Interviewer: The target is an HTH MerR-type domain-containing protein from Lactobacillales: MSERELRRNLAILPIGTVRELTLLTDRQIRYYEKNNLVHPERGKGGQRRFSLYDVDQLLKIKDYLEAGDSIKDIQEIFAKQQRKAQEKHNSQDALRRSLQSEFAKIGRFGVK

The starting binder is this nanobody: EVQLVESGGGLVQPGGSLTLSCAASGFTFSPDLMAWYRQAPGKKRELVAGVLYTGATNYMDSVKGRFTISRDNAKNSVYLQMNSLRAEDTAVYYCAAYVSGPGIIEYWGQGTLVTVSS

Where do they meet?

Designer: On a mostly helical surface. All structures and outcomes here are computed predictions about the interface, not measurements. Numbering is sequential along each chain, with no antibody scheme.

The binder's CDR1 faces the target's basic R4 and R8, and CDR2 lies along the target helix bearing D56, L59 and K62. CDR3 reaches target R7, I12 and L13, while binder L33, L47 and Y98 gather around target L21.

Interviewer: What is the predicted impact of the CDR1 mutation L33->N?

Designer: Predicted binding drops sharply. Binder L33 rests against target L21, whereas the asparagine variant cannot be placed with confidence. A polar amide is probably a poor partner for that leucine. The starting design remains the incumbent, our best so far and the basis for the next variant.

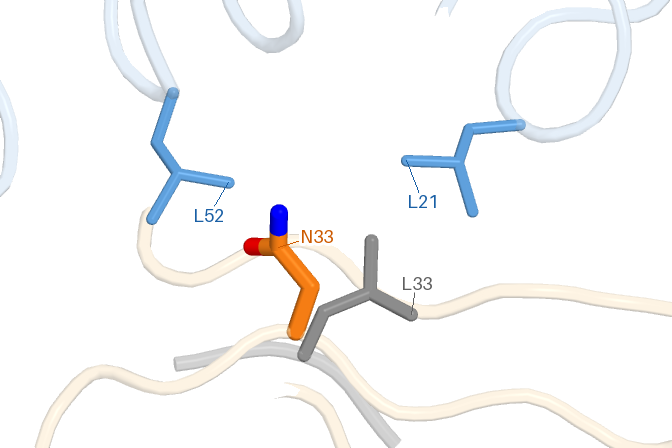
L33->N beside target L21 and L52, with the old side chain gray, the new one orange and target residues blue. In every panel, a dashed line is a polar contact in that particular model; the text follows the consensus of the predictions, so the two can differ.

Interviewer: Does N58->D, in CDR2, impair modelled binding?

Designer: Yes, it is predicted to do so severely. Binder N58 hydrogen-bonds to the backbone of target L21 and T22 and to K62, and touches T22 and L59. Aspartate yields no reliable pose. It has a similar shape but cannot donate hydrogen bonds, which may undo that network. N58 stays.

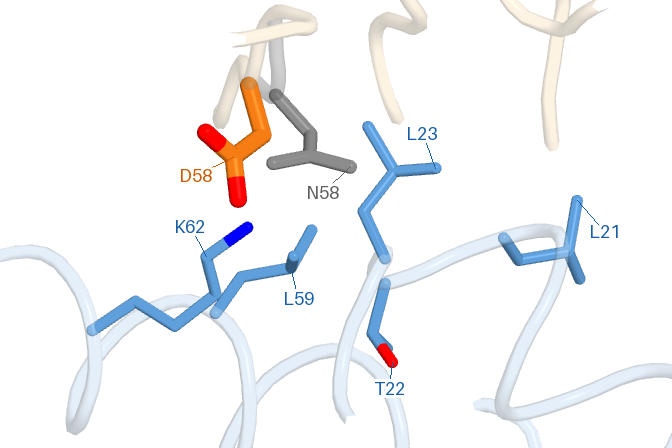
N58->D among target L21, T22, L59 and K62.

Interviewer: Is predicted binding preserved, improved or reduced following S30->N in CDR1?

Designer: Roughly preserved in the prediction. The hydrogen bond to target R4 comes from the binder's backbone, so asparagine keeps it. Elsewhere, binder S100 gains a backbone hydrogen bond to target R7, while binder F29 and N58 lose their packing against target R4 and T22, respectively. The incumbent keeps S30.

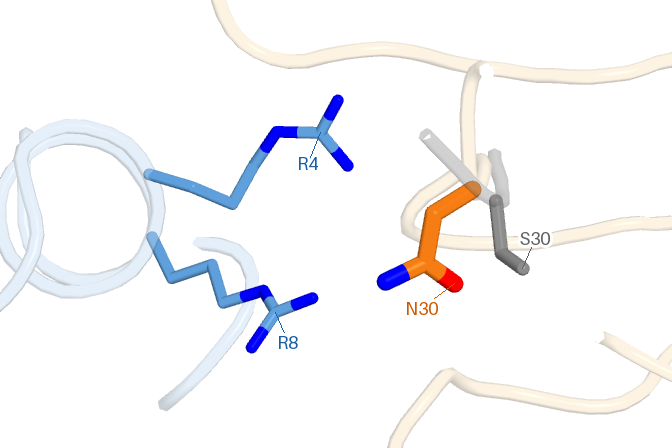
S30->N near target R4 and R8.

Interviewer: What does Y53->E do in CDR2?

Designer: Computed binding strength falls steeply. The binder's tyrosine lies against target R8, and with glutamate the complex becomes uncertain. An acid near arginine sounds attractive, but the broad face of the ring may matter more than charge. The mutation is dropped.

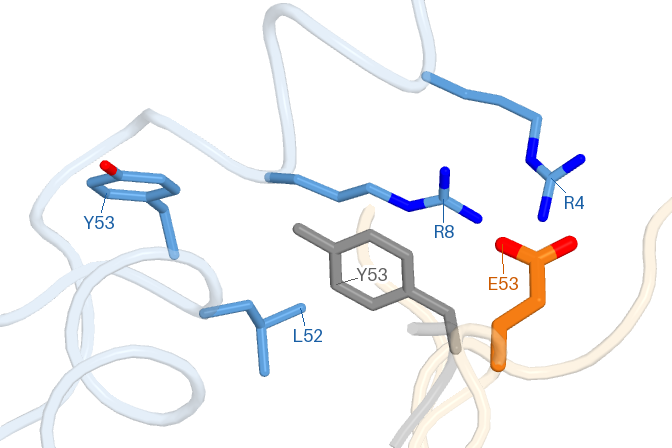
Binder Y53->E with the target's R4, R8, L52 and Y53.

Interviewer: Is D32->R, in CDR1, expected to impair binding?

Designer: Yes, a large loss is expected. Binder D32 forms a salt bridge with target R8 and touches target L52. The arginine variant has no dependable placement, plausibly because it brings positive charge to an already positive patch. D32 is retained.

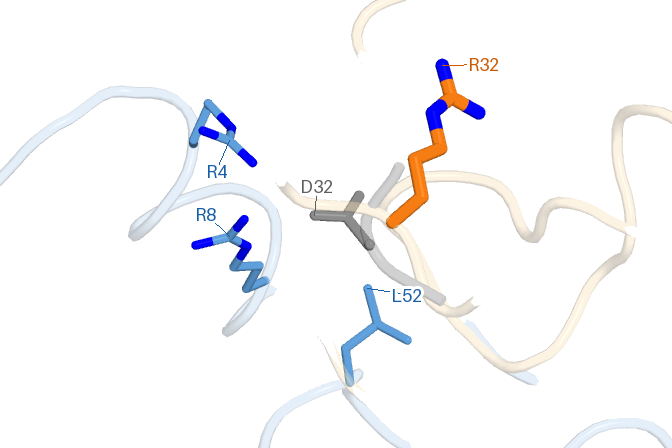
D32->R facing target R4, R8 and L52.

Interviewer: Does T54->S, in CDR2, preserve, improve or reduce predicted binding?

Designer: It greatly reduces predicted binding. Binder T54 both hydrogen-bonds to target D56 and nestles against it, while serine gives no trustworthy pose. Since the hydroxyl remains, I infer that threonine's methyl group supplies packing or holds the hydroxyl in position. Threonine stays.

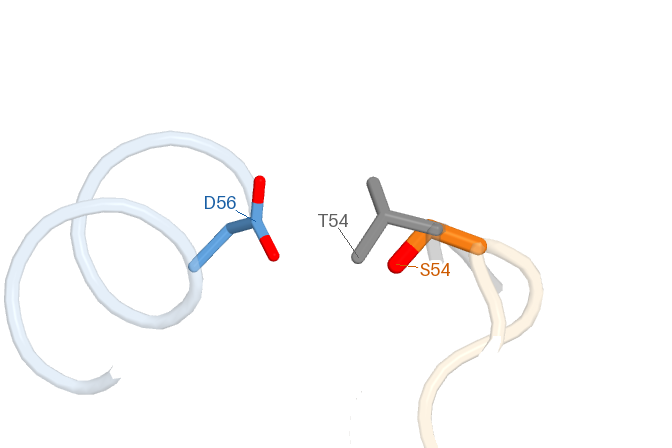
T54->S beside target D56.

Interviewer: What is the effect of Y53->I in CDR2?

Designer: Modelled binding is much weaker. The ring that meets target R8 is gone, and the binder's position is unresolved. Neither glutamate nor a branched hydrophobe substitutes, suggesting that tyrosine's flat ring or its hydroxyl matters. The incumbent stands.

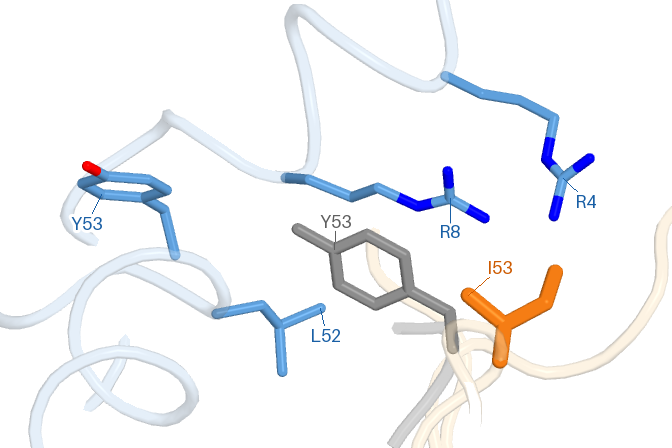
Binder Y53->I with the target's R4, R8, L52 and Y53.

Interviewer: Does S30->Q, in CDR1, weaken computed binding?

Designer: No, computed binding is left about intact. The backbone hydrogen bond to target R4 gives way to glancing contact with R4 and R8. Together with the asparagine variant, this suggests a tolerant position. S30 remains.

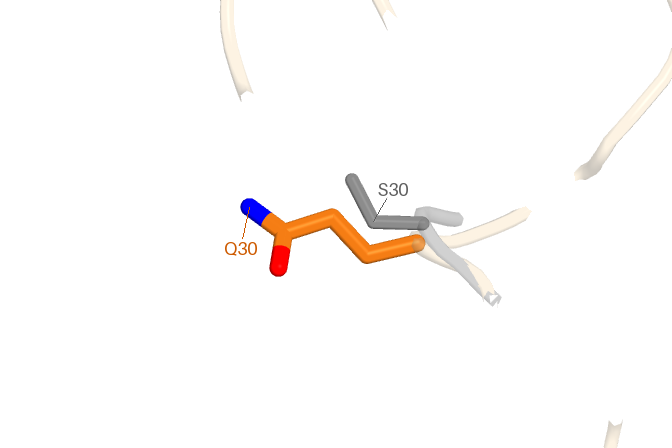
S30->Q in the binder.

Interviewer: Following A56->T in CDR2, is modelled binding preserved, improved or reduced?

Designer: Improved, by a large predicted margin. Alanine only touches target L59. Threonine keeps that contact and adds a hydrogen bond to target D56, already a partner of binder T54. Giving the carboxylate another hydroxyl without sacrificing packing probably explains the gain. This variant becomes the incumbent.

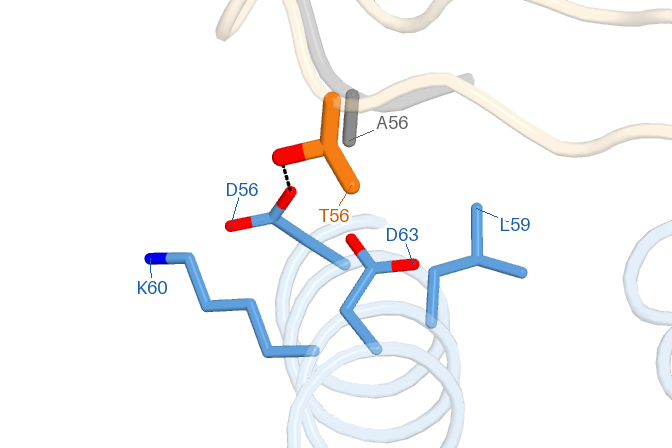
A56->T alongside target D56, L59, K60 and D63.

Interviewer: On that background, what is the impact of D32->Y in CDR1?

Designer: Predicted binding strength decreases greatly. In this incumbent, binder D32 makes salt bridges with target R4 and R8 and contacts target L52. Tyrosine leaves the pose in doubt. Like arginine, it removes the negative charge and adds bulk, and either could be responsible. D32 stays.

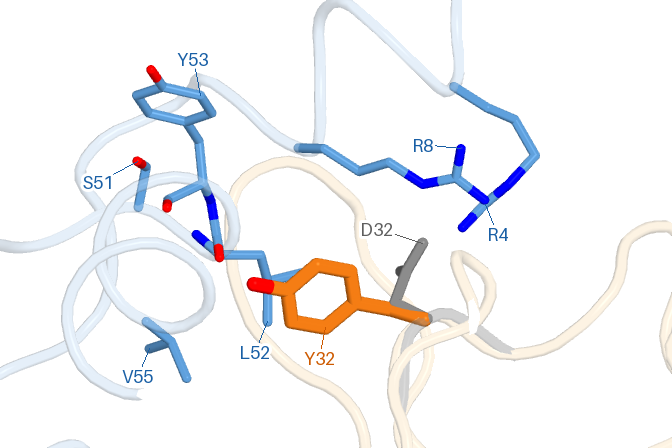
D32->Y near target R4, R8, L52 and V55.

Interviewer: Does T54->Y, in CDR2, impair predicted binding?

Designer: Yes, the predicted loss is large. Tyrosine gives up the hydrogen bond and packing with target D56 and leans against target R4 and R8. Binder D32 loses its salt bridge to target R8 and gains one to R7, binder F29 shifts from target R4 to E3 and R7, and binder L52 leaves target V55. With serine also faring badly, the position seems to need threonine's particular shape, and the incumbent keeps it.

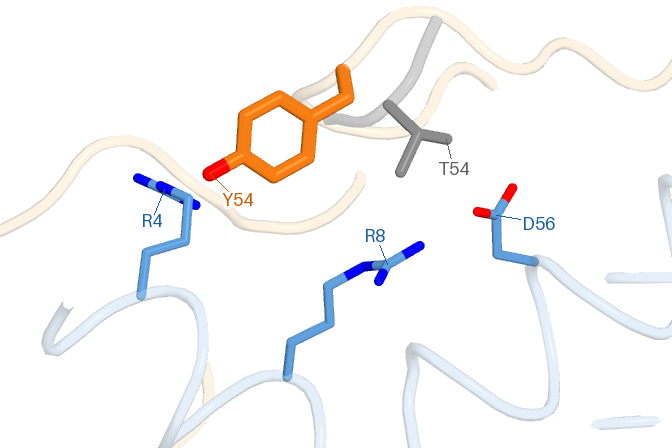
T54->Y with target R4, R8 and D56.

Interviewer: Where does I104->L, in CDR3, leave computed binding: level, higher or lower?

Designer: Higher, according to the prediction. Isoleucine contacts target I12, L13 and L52, whereas leucine retains only L13, so the contacts do not explain the gain. Different branching might sit more comfortably on this hydrophobic patch. L104 joins T56 in the new incumbent.

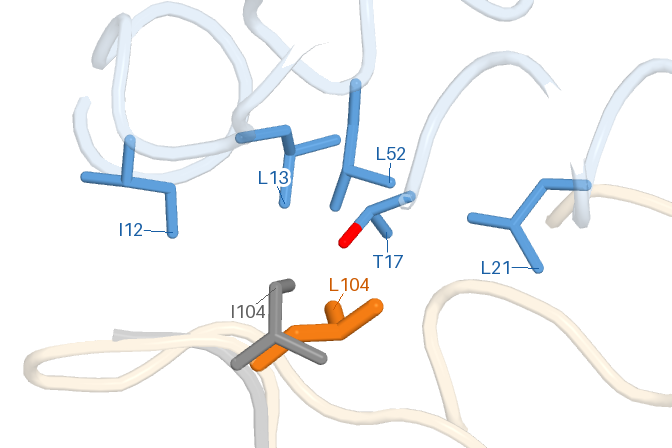
I104->L among target I12, L13, L21 and L52.

Interviewer: How does T57->Y, in CDR2, affect the design?

Designer: Expected binding strength decreases. Threonine only grazes target L59 and D63, and tyrosine only grazes D63, while binder L104 gains contact with target L52. Those changes offer no clear cause for the loss. T57 is kept.

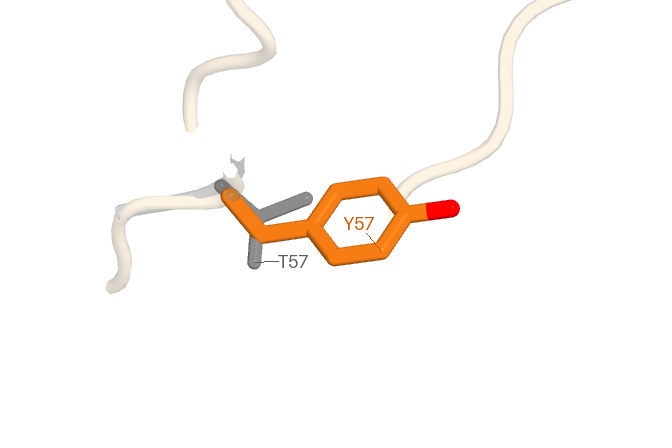
T57->Y in the binder.

Interviewer: Does F29->Q, in CDR1, harm modelled binding?

Designer: No, modelled binding is about the same. Phenylalanine lies against target R4, while glutamine hydrogen-bonds to target R7 instead. The polar interaction may offset the lost packing. With no clear gain, the incumbent keeps F29.

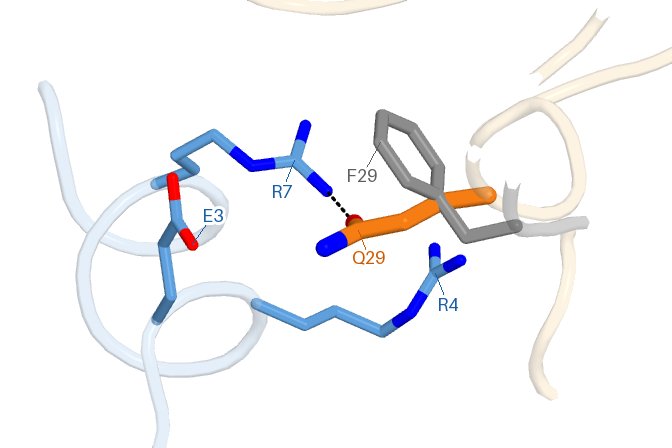
F29->Q near target E3, R4 and R7.

Interviewer: Is predicted binding preserved, improved or reduced after L52->M in the binder's CDR2?

Designer: It is predicted to improve. Leucine touches target V55, D56 and L59, and methionine keeps D56 and L59. New packing appears elsewhere: binder F29 with target E3, binder T56 with target K60, and binder S100 with target L10. The flexible, unbranched side chain may let the wider interface settle. This variant is now the incumbent.

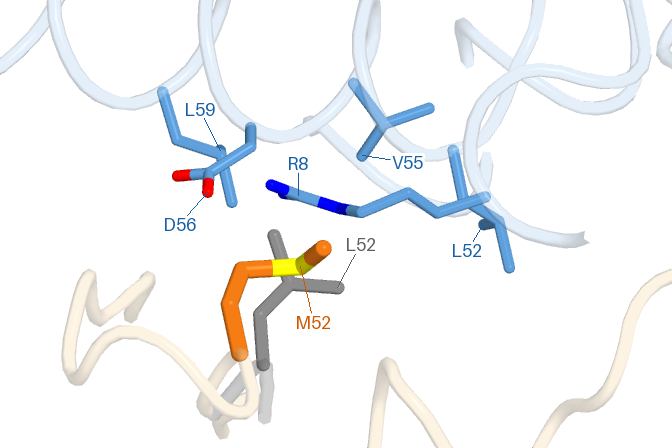
Binder L52->M with the target's L52, V55, D56 and L59.

Interviewer: What does N58->D do in this incumbent's CDR2?

Designer: Computed binding again falls sharply. Asparagine still hydrogen-bonds to target K62 and the backbone of L21 and T22, and touches L59. With aspartate, no convincing arrangement emerges. The gains elsewhere apparently cannot replace the amide, so N58 stays.

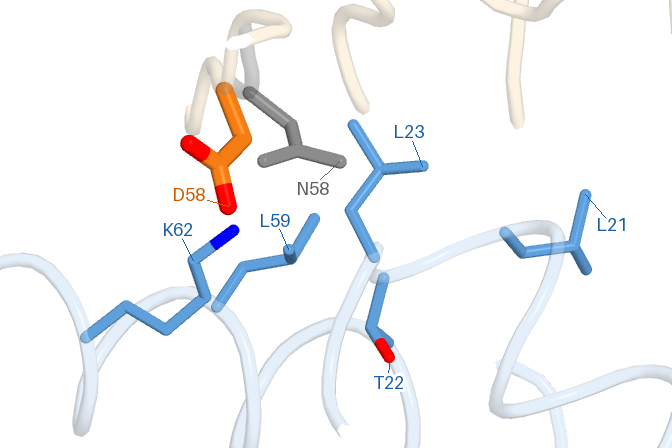
N58->D beside target L21, T22, L59 and K62.

Interviewer: Does Y98->I, in CDR3, impair expected binding?

Designer: Yes, binding is predicted to weaken. Tyrosine sits against target L21, which isoleucine scarcely reaches. The contacts with target E3, K60 and L10 that accompany binder M52 also disappear. The shorter side chain probably supports the interface less well, and Y98 is retained.

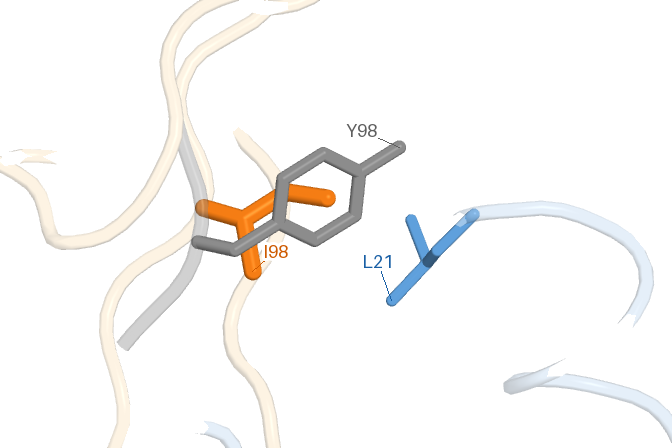
Y98->I next to target L21.

Interviewer: Which variant ranks highest overall?

Designer: The one combining A56->T, I104->L and L52->M. Its predicted binding is far better than the starting design's, and its interface is modelled with confidence. Its sequence is: EVQLVESGGGLVQPGGSLTLSCAASGFTFSPDLMAWYRQAPGKKRELVAGVMYTGTTNYMDSVKGRFTISRDNAKNSVYLQMNSLRAEDTAVYYCAAYVSGPGLIEYWGQGTLVTVSS

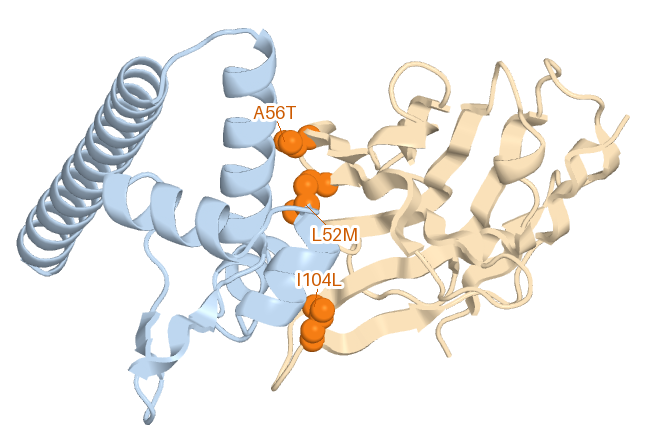
The whole final complex, with the target pale blue, the binder pale orange and binder M52, T56 and L104 as orange spheres.

Interviewer: So what does this target want from a binder?

Designer: The predictions favor threonines at binder positions 54 and 56, both hydrogen-bonding to target D56, with a flexible methionine at 52 packing alongside. They favor asparagine at binder 58 for the target's backbone and K62. Facing target R4 and R8, they favor aspartate at binder 32 and tyrosine at 53. The hydrophobic surface suits binder L33 and Y98 against target L21, and binder L104 against target L13 and L52. In the framework, binder L47 meets target L21 and L23, and binder K64 pairs with target E66, though no variant tests either.

Binder positions 29 and 30 tolerate the amides tried. The predictions argue against an acid at 58, arginine or tyrosine at 32, glutamate or isoleucine at 53, and a smaller or much larger residue at 54. They also disfavor tyrosine at 57, and thinning the cover over target L21 with a polar residue at binder 33 or a shorter one at 98.